Reshaping a helical minibinder against a glyoxalase

The target was a glyoxalase from Alphaproteobacteria: MADYNLSFSHLGFFVRDLDRMLAFYRDVLGFFLTDEGDLNGRQIRFLSRNPKEHHQIVLMTGRGADQPSTINQISFRVGGLGELKALHARLVAAGAEGLDPATHGNAWSLYFPDPEGNRIEVFADSEWYVSQPCKLPVDFTRSEADLRAEQLELCRSLPGFKPIGEWHAQMRKLMGMAEAGD

The starting binder was a 73-residue minibinder: SELEDKYEEAREEAREKFRELYAEFEKKQDEIRSNGGGKASEKEREELRREFLEEFRAIFKEVRELRRELEAQ

Structure prediction before any mutation:
Amino acid sequence: MADYNLSFSHLGFFVRDLDRMLAFYRDVLGFFLTDEGDLNGRQIRFLSRNPKEHHQIVLMTGRGADQPSTINQISFRVGGLGELKALHARLVAAGAEGLDPATHGNAWSLYFPDPEGNRIEVFADSEWYVSQPCKLPVDFTRSEADLRAEQLELCRSLPGFKPIGEWHAQMRKLMGMAEAGD
Amino acid sequence: SELEDKYEEAREEAREKFRELYAEFEKKQDEIRSNGGGKASEKEREELRREFLEEFRAIFKEVRELRRELEAQ
Repeated sequence: MADYNLSFSHLGFFVRDLDRMLAFYRDVLGFFLTDEGDLNGRQIRFLSRNPKEHHQIVLMTGRGADQPSTINQISFRVGGLGELKALHARLVAAGAEGLDPATHGNAWSLYFPDPEGNRIEVFADSEWYVSQPCKLPVDFTRSEADLRAEQLELCRSLPGFKPIGEWHAQMRKLMGMAEAGD
Repeated sequence: SELEDKYEEAREEAREKFRELYAEFEKKQDEIRSNGGGKASEKEREELRREFLEEFRAIFKEVRELRRELEAQ
């Protein structure tokens, strides 16, 4: 066990067009602007959806015009499949391009680019575990009941299938953590 | 029961067909990626996705019907 408690807190990244990126994270992803200013000659914006976290996302000017992303994806969790389906419907109605609905067996996911091409994932946890990697198409226009039934049949047909709680128990053991969530 | 036996048989058949579908999907995805990227490849990926979803639903159709029958008992 490590001698200190470590957990992920927030991600900060450079943007080319601060106003456009702020609008996307605020208006599409539902973040709230919690603070703003100038830091060392760069404009900065702090965003959160959790009142106990001053910021979860930090946007700062300075991304070069031709600079590619060095981060493969930025991922967010939603409370369930219904919320994920609602986000998908909103993006379709807004004419968003590059939408990629997928299942990993362990989760349902929606991938899409932000305005500067960073790959965003929004996902909802599944009841199951299957061996990863696994990524297959899913049709979020189908009912939640149909999607859950199909997820079970898909997962039962893949290697490593088990209820997610069993996998969590295995990980608690592996990480040296107390039973029932430390 | 006979219905439970039919259900398990249908599931095993569907599992095998699904594993074949999955392997073919990955193969076709790799072929599209190997032939280059861009807008043309996006259309090929979208068509492949649609075909996968159609076949997936067809493979599990009988399994869903038998499950409903078992639940009605």

The binder's two helices lay across a mixed surface. The target's L136, P137, V138, L154 and L158 offered nonpolar ground, bordered by acidic D100, D139, E150 and E153 and basic R142 and R156. Its helical stretch from A149 to S157 ran along the site. Below, every residue numbered above 73 belongs to the target, and the rest to the binder.

All structures and binding outcomes here were computed, and none came from an experiment. Each design was built on, and compared with, the best one so far, called the parent sequence.

1. The first design was R11→W/F18→K/F52→W/F56→H. R11 had formed a salt bridge with the target's E153, while the phenylalanines had covered its nonpolar ground, including L136, P137 and L154. Predicted affinity decreased sharply, and no reliable binding pose emerged. A charged lysine and a polar histidine probably suited the leucines poorly, though any of the replacements could have contributed.

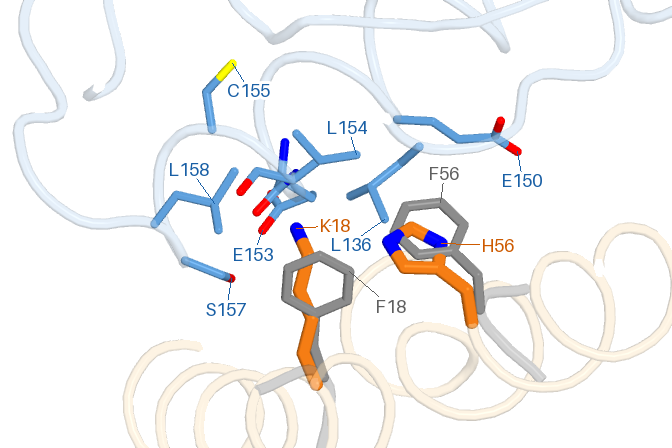
F18→K and F56→H overlaid on the parent's pose near the target's L136, E150 and L154, with old side chains gray, new ones orange and target residues blue. Only one of the repeated predictions is pictured each time, with dashes for its possible hydrogen bonds; the text follows the consensus of the predictions, so the two can differ.

2. F18→Y/R19→W changed neighbors on the first helix. F18 had rested against the target's L136, L154, S157 and L158, and R19 had hydrogen-bonded to the S157 backbone. The design underperformed badly in silico and could not be placed with confidence. Tyrosine's hydroxyl may have been hard to bury among leucines, or tryptophan too bulky at the rim.

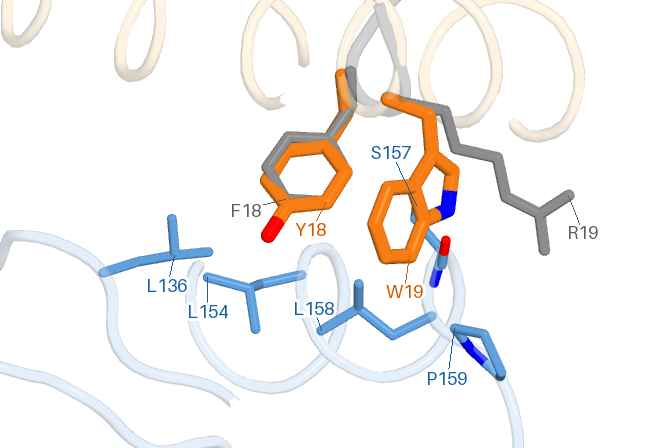
F18→Y and R19→W overlaid on the parent's pose beside the target's L154, S157 and L158.

3. Next came Y22→S/R49→Q. Y22 had lain against the target's L136 and L158, while R49 had paired with D100 and hydrogen-bonded to the backbones of P101 and V138. The pair was predicted to impair binding. Q49 kept a hydrogen bond to D100 and contact with P137, but S22 only grazed L136. Uncovering the leucines was a plausible cost, although R49's salt bridge disappeared too.

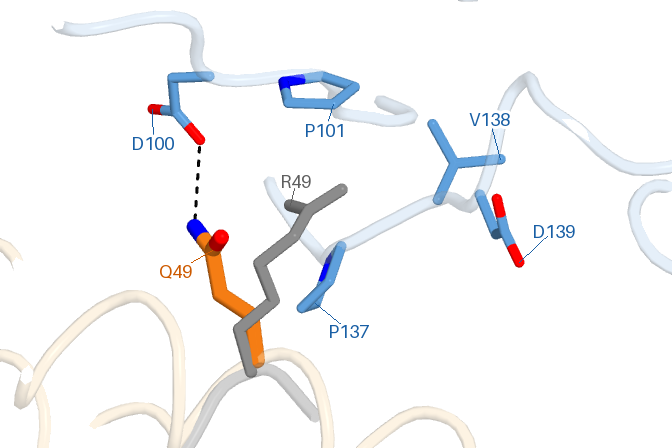
R49→Q near the target's D100, P137 and V138.

4. R11→N/F18→L/L53→D altered the arginine paired with the target's E153, the ring among its leucines, and a leucine resting on P137 and V138. Predicted affinity fell steeply, leaving no trustworthy pose. Aspartate would have put a charge against nonpolar residues and near acidic D139, and asparagine could not form a salt bridge. The effect of L18 could not be separated from these.

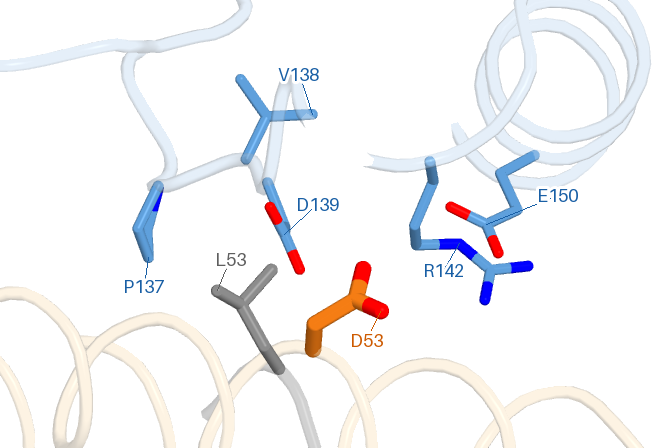
L53→D near the target's P137, V138 and D139.

5. F52→M/R57→Q/F60→R reworked the second helix. F52 had touched the target's L136 and P137, R57 had sat near the like charge of R142, and F60 had leaned on E153. These replacements were predicted to diminish binding greatly, and the modelled pose was uncertain. Removing a possible repulsion at 57 did not rescue the design, perhaps because too much nonpolar packing went with the rings.

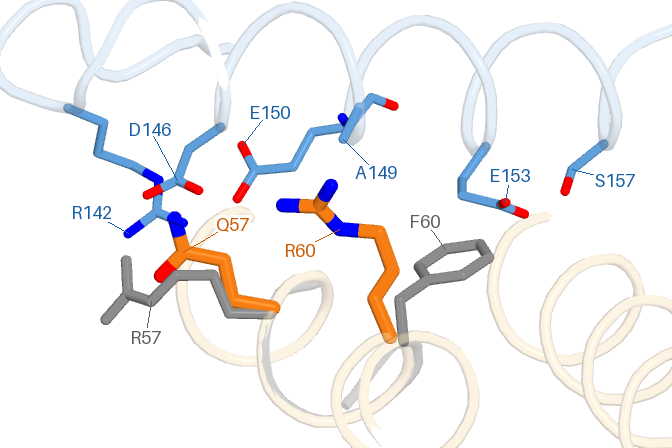
F60→R and R57→Q overlaid on the parent's pose near the target's R142, E150 and E153.

6. In L53→Y/F60→K, the old side chains had met the target's P137 and V138, and its E153, respectively. This design fell far short of the parent sequence in silico, with no dependable pose. Tyrosine may have crowded the loop. Alternatively, position 60 may have needed a nonpolar group against the glutamate's carbon chain more than an opposite charge.

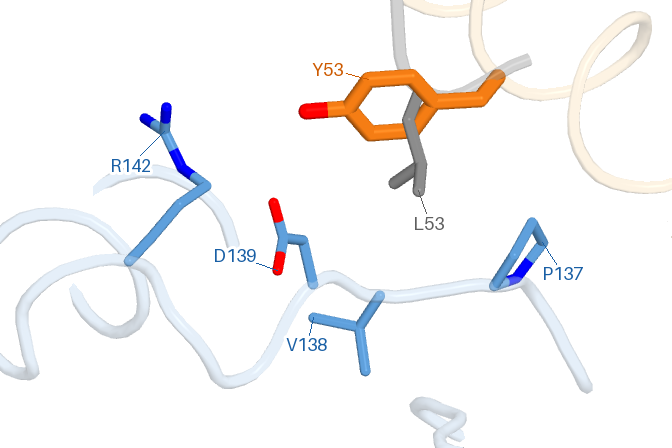
L53→Y beside the target's P137, V138 and D139.

7. F25→L/V63→A shrank side chains that had touched the target's L136 and P137, and its E153, respectively. Predicted affinity was essentially unchanged, and the parent sequence was kept. L25 barely reached the loop and A63 lost steady contact, but salt bridges appeared from R57 to D139 and from R64 to E153. These may have offset the lost packing.

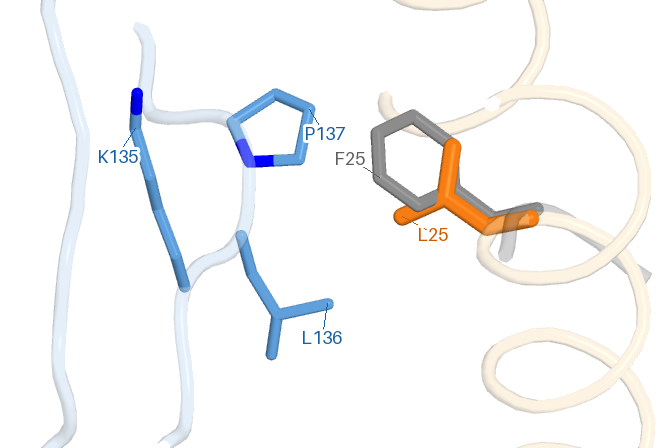
F25→L beside the target's L136 and P137.

8. R49→A/E54→R/R64→F replaced the arginine bonded to the target's D100 and nearby backbone, along with two residues that had made no steady contact. The design outperformed the parent sequence in silico and took its place. F64 settled on A149, E150 and E153, A49 still touched P137, and R54 stayed clear. Elsewhere, Y7 hydrogen-bonded to R156 and L53 reached D139. New packing on the target helix was a likely benefit, and R49's polar bonds proved dispensable in this combination.

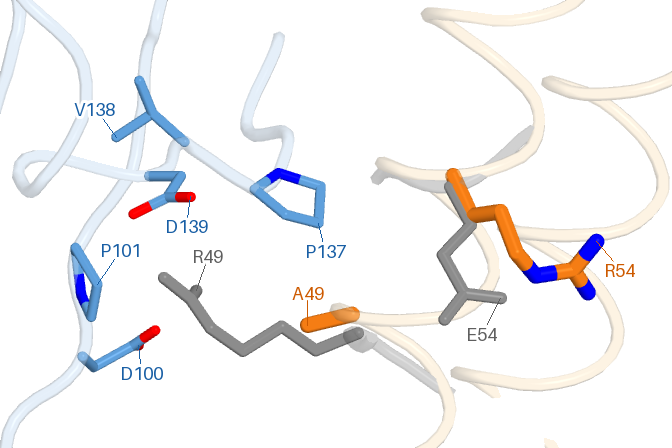
R49→A and E54→R, shown with the target's D100, P137 and D139.

9. R15→F/F64→Y changed a residue lying on the target's S157 and the new ring over A149, E150 and E153. Predicted affinity decreased substantially. F15 still met S157, but Y64 retained only A149. Its hydroxyl may have pushed the ring away from the glutamates, though losing R15 could also have mattered.

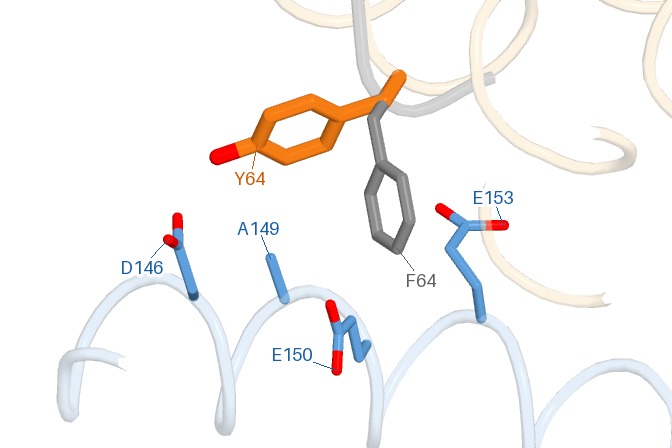
F64→Y near the target's A149, E150 and E153.

10. R57→V/F60→Y replaced an arginine lying against the target's R142 and the ring on E153. The pair was predicted to impair binding severely. V57 only brushed E150, while Y60 stayed on E153 and added a hydrogen bond to S157. That bond evidently did not guarantee a gain, and R57's packing may have been worth more than its charge repulsion cost.

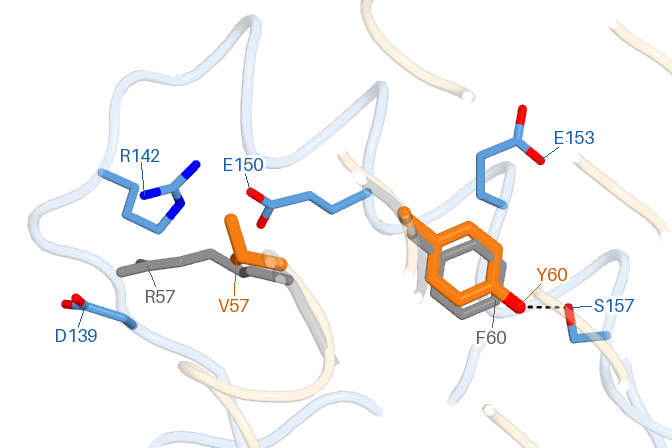
R57→V and F60→Y near the target's R142, E150, E153 and S157.

11. The next design was F18→L/E42→D. F18 had been touching the target's L154, S157 and L158, and E42 had no lasting contact. Predicted affinity increased, making this the parent sequence. L18 touched just L154, D42 stayed off the target, and Y22 gained contact with C134. A smaller nonpolar side chain may have let the helix settle better, though the contacts did not clearly explain the gain. The result suggested that R11→N or L53→D had been the trouble in design 4.

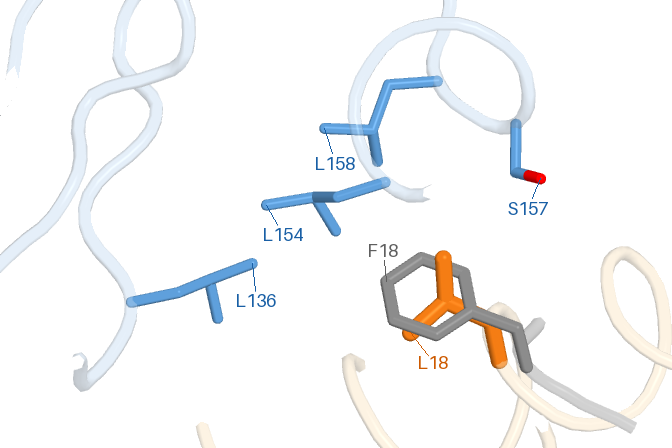
F18→L among the target's L136, L154, S157 and L158.

12. I32→V/N35→A/S41→T/F60→L combined three positions lacking steady contact with the ring on the target's E153. It was predicted to boost binding, and all four replacements were carried forward. L60 kept the E153 contact, and the other three remained off the target. R15 and Y22 gained hydrogen bonds to the backbones of R156 and L154, respectively, while Y7 lost its bonds and L18 left L154. The binder seemed to have shifted, through either the smaller leucine or the distant replacements.

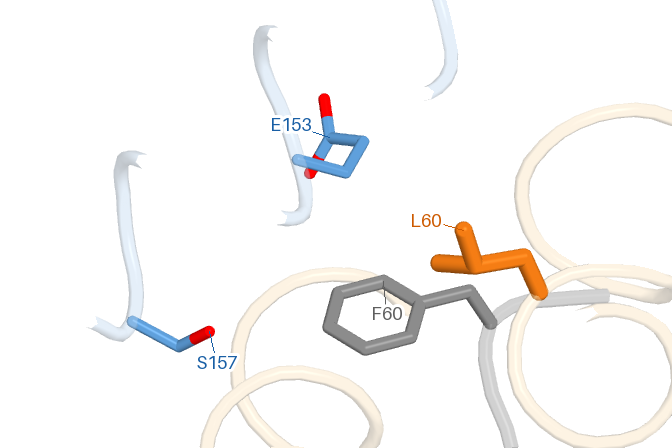
F60→L beside the target's E153 and S157.

13. Y22→R/R50→A/F56→M came next. Y22 had covered the target's L136, L154 and L158 and hydrogen-bonded to L154 and S157. F56 had touched E150 and L154, and R50 nothing consistently. The design performed about as well as the parent sequence in silico and was not adopted. R22 lay along L136 and L158 and bonded to the P133 backbone, while M56 kept E150. Long, flexible side chains apparently covered enough of the rings' roles.

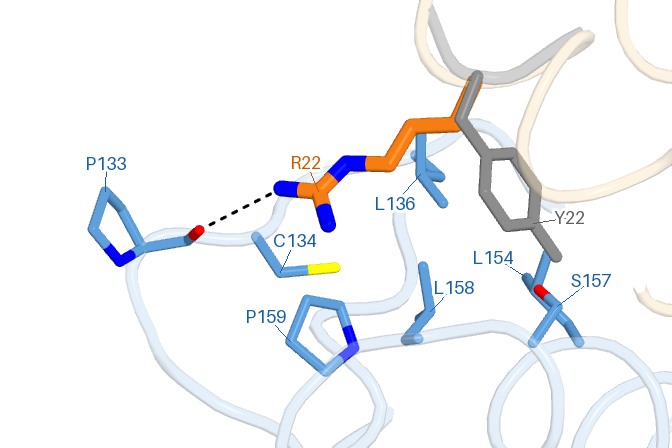
Y22→R near the target's P133, L136 and L158.

14. In L18→F/F52→W/F64→L, L18 had only skimmed the target's E153 and S157, F52 had rested on L136 and P137, and F64 had spanned A149, E150 and E153. A large decrease in affinity was predicted. F18 touched S157 and W52 kept the loop contacts, but L64 reached only A149. R11's salt bridge and Y22's backbone bond vanished, although Y7's bonds returned. Added bulk at 18 and 52, with less reach at 64, may have unseated the binder.

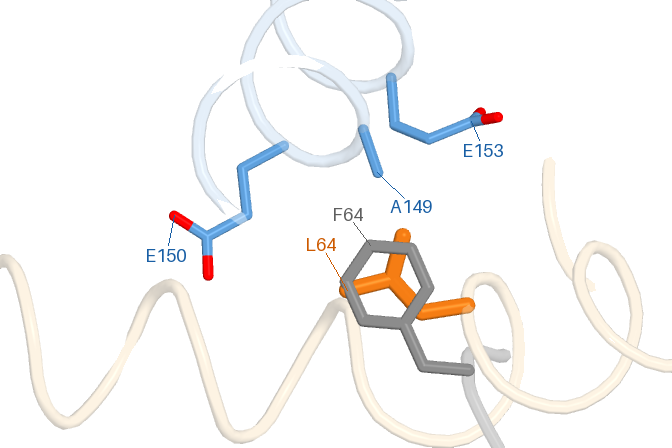
F64→L near the target's A149, E150 and E153.

15. Y22→L/F25→Y/L53→F changed the tyrosine among the target's leucines and two residues on its L136 to D139 loop. The design underperformed in silico. Y25 and F53 kept their predecessors' contacts, and L22 still touched the leucines but could form no side-chain hydrogen bonds. F52 also lost L136. The missing bonds or crowding at the loop could have been responsible.

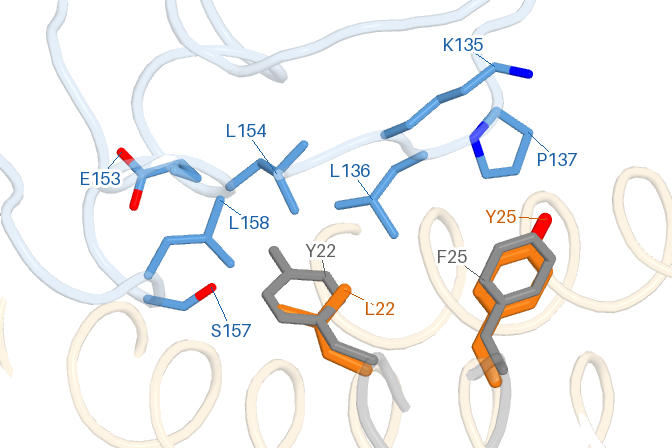
Y22→L and F25→Y near the target's L136, P137, L154 and L158.

16. E12→L/L53→V/F56→L involved a glutamate just reaching the target's R156, the leucine along P137 to D139, and the ring on E150 and L154. These replacements were predicted to diminish binding. V53 held the same partners, but L12 made no steady contact, L56 only grazed E150, and R15 lost its backbone bond. Leucine was probably too short to fill position 56 as phenylalanine or methionine had.

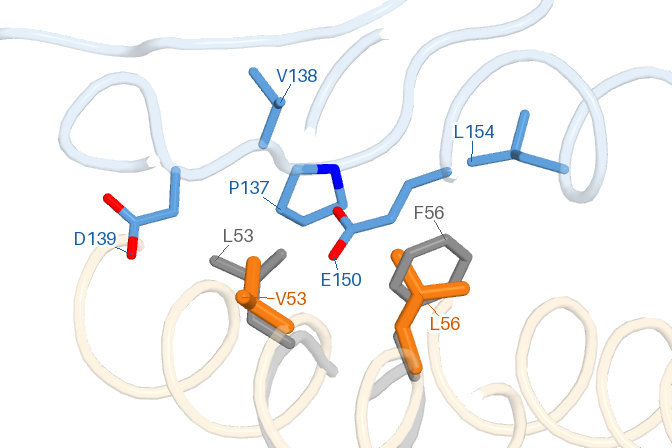
L53→V and F56→L near the target's P137, V138, E150 and L154.

17. E12→T/L18→M/Y22→K/L60→R replaced two residues lightly touching the target helix, the hydrogen-bonding tyrosine, and the leucine on E153. Predicted affinity dropped markedly. T12 lost contact, M18 met S157, and K22 lay on C134, L136 and L158 without the tyrosine's bonds. R60 formed salt bridges with E150 and E153 but sat near R142, and R11 lost its own bridge to E153. The new arginine may have competed for that glutamate.

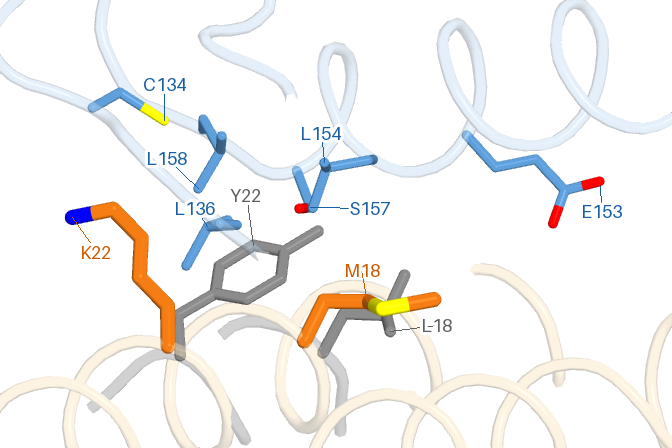
Y22→K and L18→M near the target's C134, L136, S157 and L158.

The best was design 12, which carried the replacements from designs 8, 11 and 12. It far outperformed the starting binder in silico, with a confidently modelled interface.

Its sequence was: SELEDKYEEAREEAREKLRELYAEFEKKQDEVRSAGGGKATDKEREELAREFLREFRAILKEVFELRRELEAQ

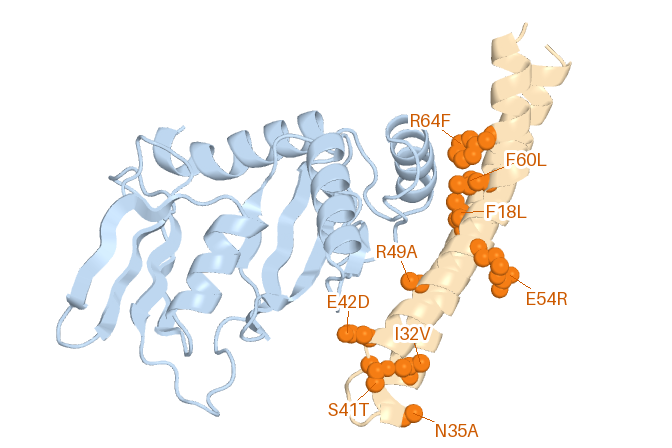
The final complex, with the target pale blue, the binder pale orange and side chains that differ from the start as orange spheres.

Because replacements always came in groups, the lessons for single positions remain inferences. The predictions favored nonpolar cover for the target's L136 to D139 loop, supplied by the binder's F25, F52 and L53, with alanine sufficient at 49. Along the target helix they favored F56, L60 and F64, even against the glutamates, whose carbon chains offer packing surface. On the binder's first helix they favored a modest leucine at 18 and a tyrosine at 22 that both packed and hydrogen-bonded. Leucine at 25, arginine at 22 and methionine at 56 were tolerated in their combinations.

Around this core, the favored design paired arginines with acids, R11 with the target's E153, R45 with D100 and R57 with D139, while R15 bonded to the R156 backbone. The predictions argued against designs with a positive charge or tyrosine at 60, tryptophan or methionine at 52, aspartate or an aromatic ring at 53, or tyrosine or leucine at 64. Overall, they favored well-sized nonpolar side chains in the middle of the site and charged partners at its edges.